A tyrosine on a β-strand of the target, a KTSC domain-containing protein from Paenibacillus, stood at the centre of the site, between a largely hydrophobic helical face and a stretch of sheet. A nanobody (VHH) directed at this surface was altered by a script, and each variant was compared with the best design up to that point, termed the reference. All structures were computed, and every statement about binding rests on calculation rather than experiment.

Target sequence: MKSNKKHTLTEDIHFFTAGLSGSLIIVWQEDPAGVYCEVGRGYVEAYTNKYVRVRNLQSGTKSLYSRDMTMFQTD

Starting nanobody sequence: EVQLVESGGGLVQPGGSLRLSCAASGFTFSEDRMYWVRQAPGKGLEWVSEISDDGSDIKYPDSVKGRFTISRDNAKNTLYLQMNSLRPEDTAVYYCAKQARDPYGWMKFYRGQGTLVTVSS

Residues were numbered sequentially along each chain, not by an antibody convention. In the starting model, the target's central tyrosine, Tyr47, was met by Gln99, Trp106, Met107 and Phe109 of the binder's CDR3 loop. On the helical face, target Phe16 lay against Tyr35 of CDR1, and target Leu20 against several framework residues. This design was the first reference, and all substitutions were made in the binder.

The pair p.Lys98Tyr and p.Phe109Trp gave a predicted loss. Binder Lys98 had only grazed target Phe16, whereas Phe109 had reached from the helical face to the target strand at Val44 to Tyr47. The variant could not be placed reliably, so neither substitution could be singled out, and both were discarded.

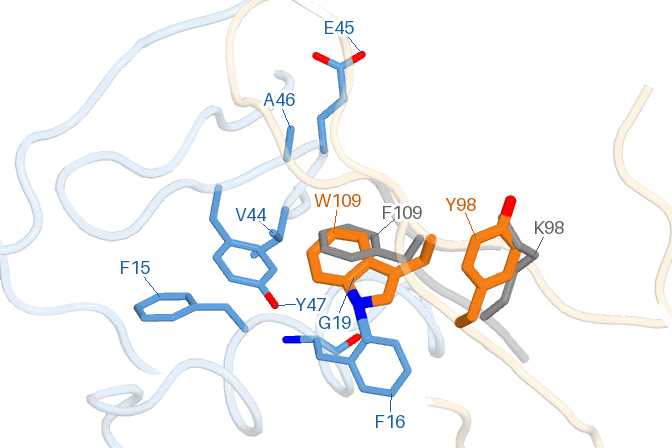
Binder substitutions p.Lys98Tyr and p.Phe109Trp near target Phe16 and Tyr47, with old side chains in gray, new ones in orange and target residues in blue. These views use one predicted model apiece and draw its polar contacts as dashes; some don't hold up in repeat predictions, and the text doesn't count them.

With p.Phe109Pro, the nanobody was more likely to bind, by the model, and this variant became the reference. Proline kept the packing on target Phe16, Gly19 and Leu20 but gave up the strand. Since a smaller footprint fared better, the compact ring may have fitted the helix more comfortably or restrained the loop in a useful shape.

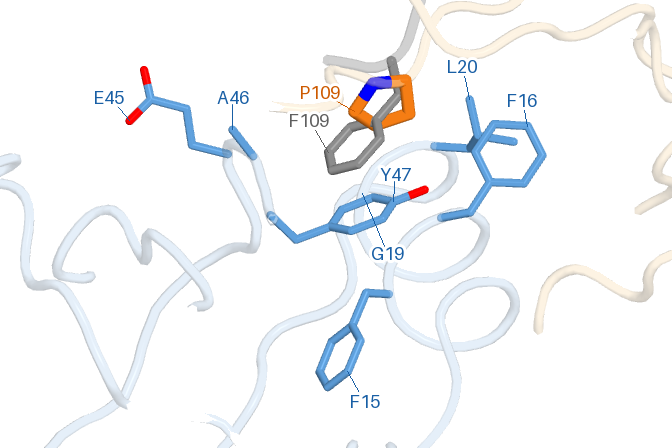
Binder substitution p.Phe109Pro beside target Phe16, Gly19, Leu20 and Tyr47.

Introducing p.Met107Arg produced a predicted gain and was carried forward. Methionine had packed against target Tyr47 and shared a main-chain hydrogen bond with it. Arginine preserved both interactions and added a salt bridge to Asp12, packing on Thr48 and a hydrogen bond to Asn49 of the target. These additions apparently outweighed its proximity to the positive charge of target Arg67.

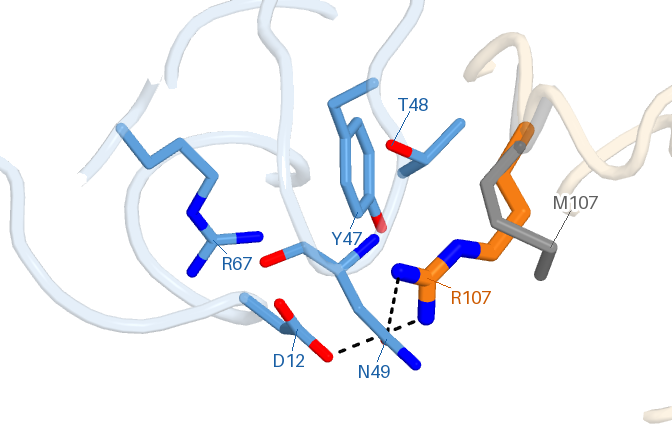
Binder substitution p.Met107Arg among target Asp12, Tyr47, Thr48, Asn49 and Arg67.

The variant p.Trp106Ile was far less likely to bind, by the model, and was rejected. The tryptophan had spread across target Ala46 to Thr48, Tyr51 to Arg53, and Leu64. No dependable arrangement emerged with isoleucine, plausibly because a small branched side chain could not cover the surface occupied by a flat indole.

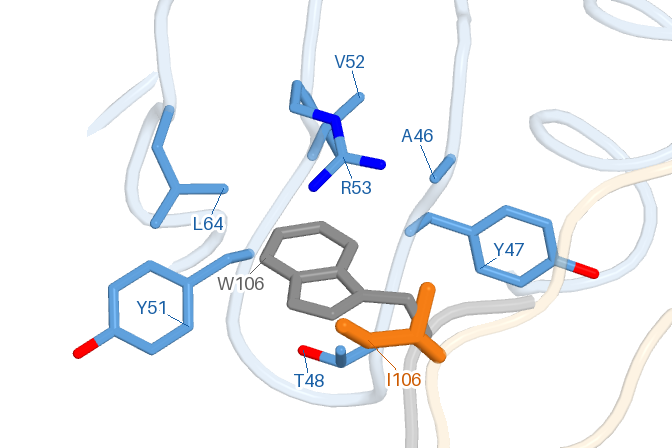
Binder substitution p.Trp106Ile against target Tyr47, Tyr51, Arg53 and Leu64.

Combining p.Gly105Tyr with p.Pro109Phe led to a large predicted loss, leaving the reference unchanged. Binder Gly105 had skirted target Tyr47 and Thr48, and Pro109 had rested on the helix. The new complex was too uncertain to interpret. Restoring phenylalanine undid an earlier gain, but this variant alone could not apportion the cost.

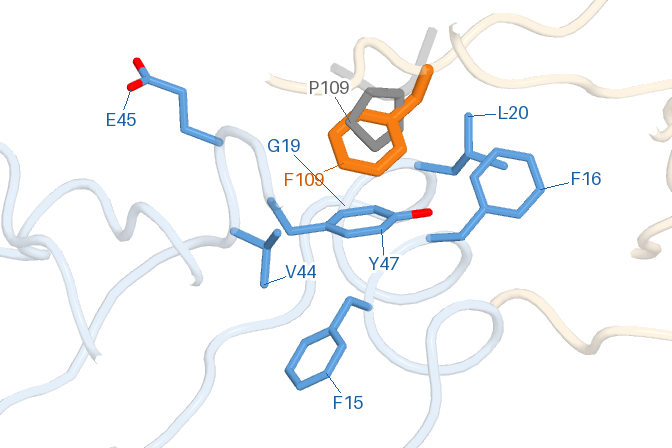
Binder substitution p.Pro109Phe with target Phe16, Leu20, Val44 and Tyr47.

On its own, p.Gly105Tyr gave a predicted loss and was not retained. Like glycine, tyrosine made only glancing contact with target Tyr47 and Thr48, so the contacts offered no explanation, although the loop may have needed glycine's backbone freedom. The milder outcome suggested that phenylalanine had added to the preceding loss.

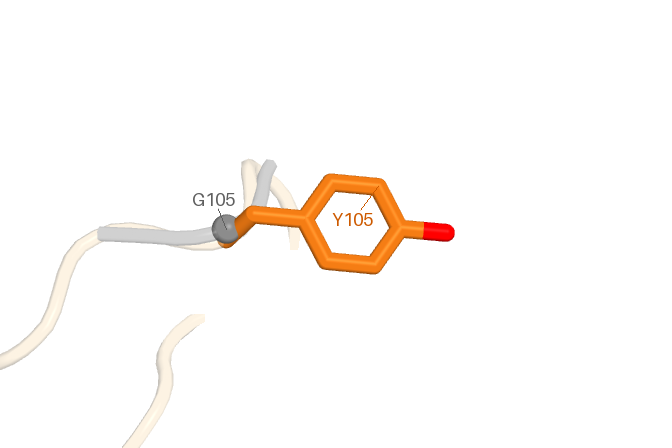
Binder substitution p.Gly105Tyr, with no target residue near enough to be drawn.

Together, p.Arg107Leu and p.Pro109Glu made binding far less likely, by the model, and the reference stood. No trustworthy geometry was obtained. Leucine could not reproduce arginine's salt bridge to target Asp12, and glutamate brought a charge where proline had met target Phe16 and Leu20, so either could have contributed.

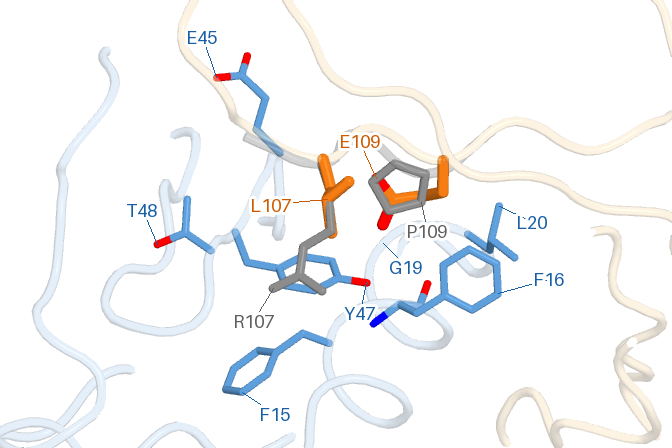
Binder substitutions p.Arg107Leu and p.Pro109Glu near target Phe16, Leu20, Tyr47 and Thr48.

The substitution p.Gln99Asn yielded a predicted gain and entered the reference. Shorter by one methylene, asparagine retained glutamine's packing on target Phe16 and Tyr47 and its hydrogen bond to the latter. New contacts appeared elsewhere, as binder Tyr35, Ala97 and Pro109 reached target Ile13, Phe16 and Tyr47, respectively. The shorter amide probably let the surfaces settle closer together.

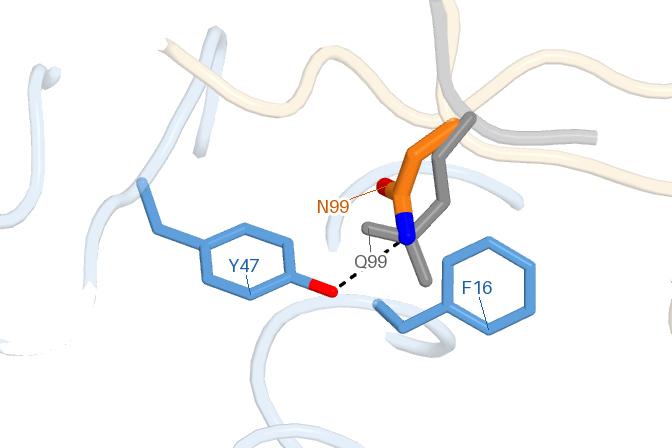
Binder substitution p.Gln99Asn beside target Phe16 and Tyr47.

At the same position, p.Asn99Leu brought a predicted loss, and asparagine was kept. Leucine still lay against target Phe16 and Tyr47 but lacked the hydrogen bond, and the newly acquired contacts of binder Tyr35 and Ala97 disappeared. Because the two side chains are similar in size, the polar amide seemed to matter even between aromatic rings.

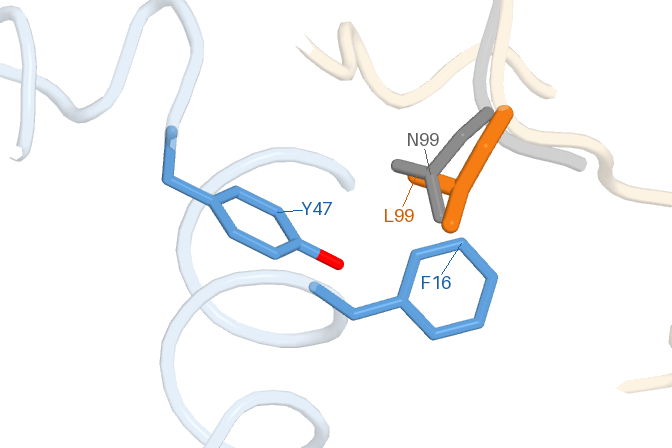
Binder substitution p.Asn99Leu beside target Phe16 and Tyr47.

A nanobody carrying p.Arg107Gln was less likely to bind, by the model, and was set aside. Glutamine maintained the main-chain hydrogen bond and packing with target Tyr47, but arginine's contacts with target Asp12, Thr48 and Asn49 were gone. Polarity without charge thus appeared insufficient.

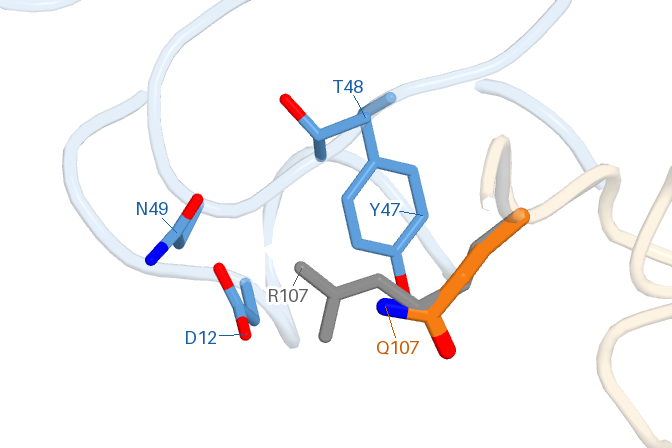
Binder substitution p.Arg107Gln with target Asp12, Tyr47, Thr48 and Asn49.

With p.Arg107Lys, predicted binding was essentially unchanged, and arginine remained in the reference. Lysine showed only the interactions with target Tyr47 that glutamine had made, without the salt bridge, so the contacts did not account for its better result. Its positive charge may still have attracted target Asp12 from a distance.

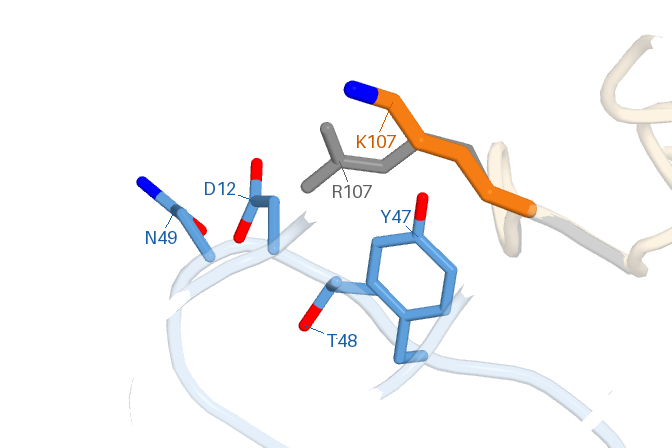
Binder substitution p.Arg107Lys with target Asp12, Tyr47, Thr48 and Asn49.

When p.Trp106Ile was repeated on the reference containing Asn99, it caused a large predicted loss and was again rejected. This time the complex could be interpreted: isoleucine touched target Ala46, Tyr47 and Thr48 but fell short of Tyr51, Val52, Arg53 and Leu64. That pattern supported the inference that tryptophan's reach across the sheet was important.

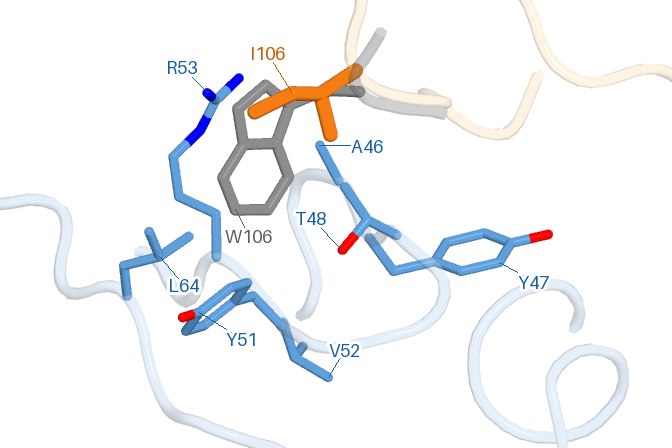
Binder substitution p.Trp106Ile facing target Ala46, Thr48, Tyr51, Arg53 and Leu64.

The variant combining p.Arg107Glu and p.Pro109Thr was far less likely to bind, by the model, and neither change was kept. Its position on the target was unresolved. A carboxylate in place of arginine might have repelled target Asp12, while threonine removed the proline ring from the helical face, but these effects were not separated.

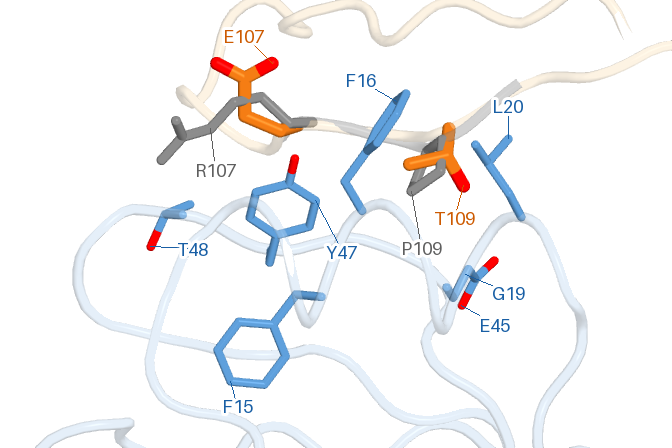
Binder substitutions p.Arg107Glu and p.Pro109Thr near target Phe16, Leu20, Tyr47 and Thr48.

Pairing p.Arg107Lys with p.Pro109Glu resulted in a large predicted loss, so the reference was retained. Here lysine did form the salt bridge to target Asp12. Glutamate stayed on the helix but lost proline's contact with target Tyr47. Binder Val37 and Ala97 also parted from target Leu20, and Asn99 ceased to pack against target Tyr47. As lysine alone had been tolerated, the likelier cause was glutamate, whose charge would be costly to bury against nonpolar residues.

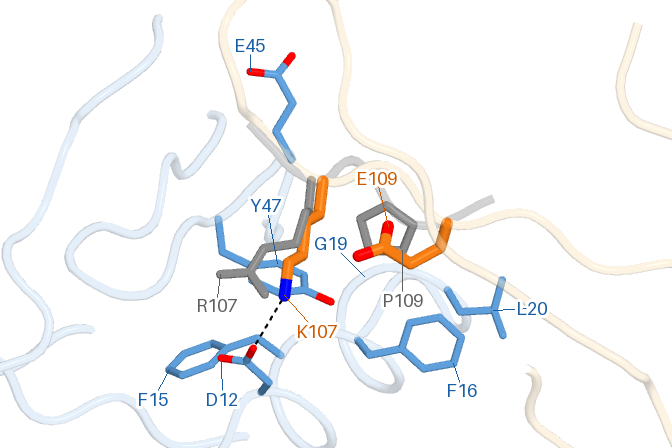
Binder substitutions p.Arg107Lys and p.Pro109Glu with target Asp12, Phe16, Leu20 and Tyr47.

For p.Arg107Ile, the outcome was a predicted loss, and the variant was dropped. Of arginine's interactions, isoleucine preserved only those with target Tyr47. Packing was also lost between binder Tyr35 and target Ile13, and between binder Asn99 and target Tyr47. As with methionine and glutamine, the result was consistent with a preference for positive charge.

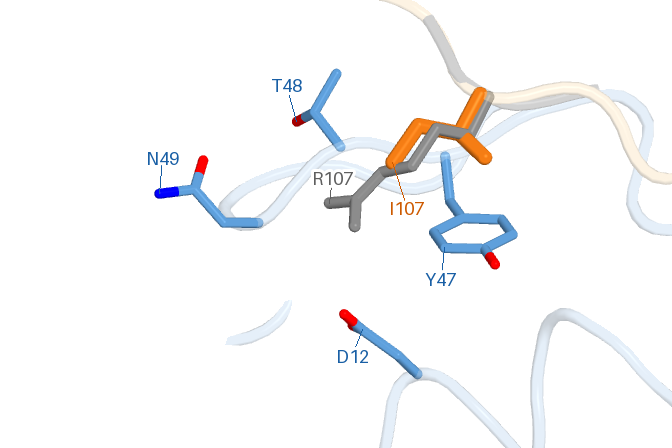
Binder substitution p.Arg107Ile among target Asp12, Tyr47, Thr48 and Asn49.

The substitutions p.Trp106Gln and p.Tyr110Met left the nanobody less likely to bind, by the model, and were not adopted. Glutamine exchanged the broad indole footprint for packing on target Thr48 and a hydrogen bond to target Arg53. Binder position 110 remained at the fringe of target Leu20, but binder Arg111 lost its hydrogen bond to that residue's backbone. The new polar contact may have made this loss milder than those with isoleucine at 106, although methionine's part was unknown.

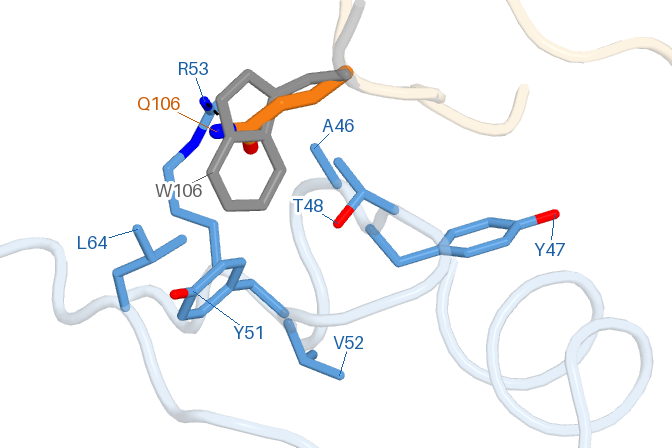
Binder substitution p.Trp106Gln against target Thr48, Tyr51, Arg53 and Leu64.

Introduced together, p.Ala100Asp and p.Lys108Thr gave a predicted gain and formed the new reference. Neither alanine nor aspartate at binder position 100 engaged the target consistently. Lys108 had packed on target Ala46 with its charge near target Arg53, whereas threonine only brushed target Glu45 and Ala46. Relief of repulsion was a plausible explanation, but an indirect contribution from aspartate could not be excluded.

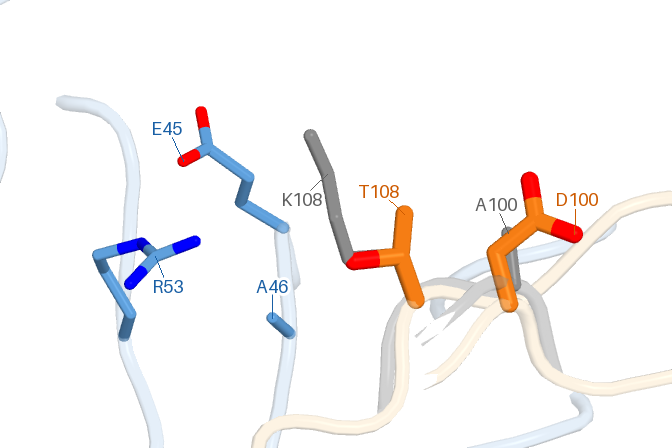
Binder substitutions p.Ala100Asp and p.Lys108Thr with target Glu45, Ala46 and Arg53.

The combination of p.Tyr35Asn and p.Pro109Ile incurred a large predicted loss and was discarded. Binder Tyr35 had covered target Ile13 and Phe16, while Pro109 had joined the helical face to target Tyr47. The variant had no reliable placement. Disturbing two neighbours of target Phe16 at once may have been responsible, though neither substitution was examined alone.

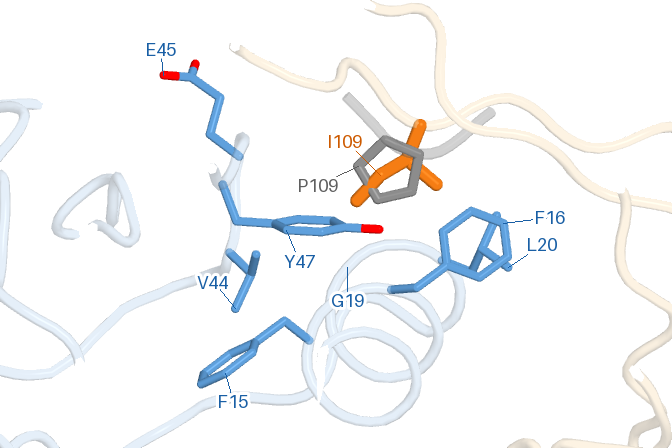
Binder substitution p.Pro109Ile beside target Phe16, Gly19, Leu20 and Tyr47.

The best design overall therefore carried p.Gln99Asn, p.Ala100Asp, p.Met107Arg, p.Lys108Thr and p.Phe109Pro. It was far more likely to bind than the starting nanobody, by the model, and its interface was predicted with confidence.

Final nanobody sequence: EVQLVESGGGLVQPGGSLRLSCAASGFTFSEDRMYWVRQAPGKGLEWVSEISDDGSDIKYPDSVKGRFTISRDNAKNTLYLQMNSLRPEDTAVYYCAKNDRDPYGWRTPYRGQGTLVTVSS

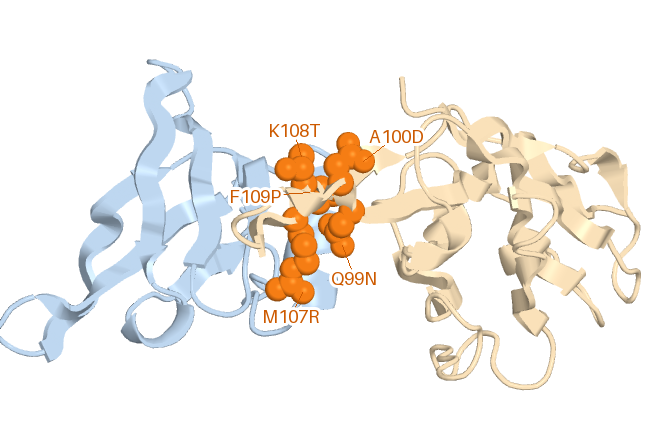
The whole final complex, with the target in pale blue, the binder in pale orange and side chains that differ from the start as orange spheres.

Taken together, the predictions favored a binder that enclosed target Tyr47 with CDR3 while covering the surfaces on either side. On the sheet, they favored a broad aromatic side chain at binder position 106, where tryptophan was never bettered. Position 107, whose main chain bonded to target Tyr47, was best served by arginine or lysine, presumably for a positive charge near target Asp12. Position 99 suited a short amide able to hydrogen-bond to the same tyrosine. Against target Phe16, Gly19 and Leu20, a compact proline was preferred at 109, while binder Tyr35, Val37, Leu45, Trp47, Ala97 and Arg111 completed the cover of the helix.

The predictions also favored glycine over tyrosine at binder position 105 and, as a pair, aspartate at 100 with threonine at 108, which removed a positive charge near target Arg53. They argued against smaller side chains at 106, neutral or acidic ones at 107, a purely hydrophobic one at 99, and a bulky ring or negative charge at 109.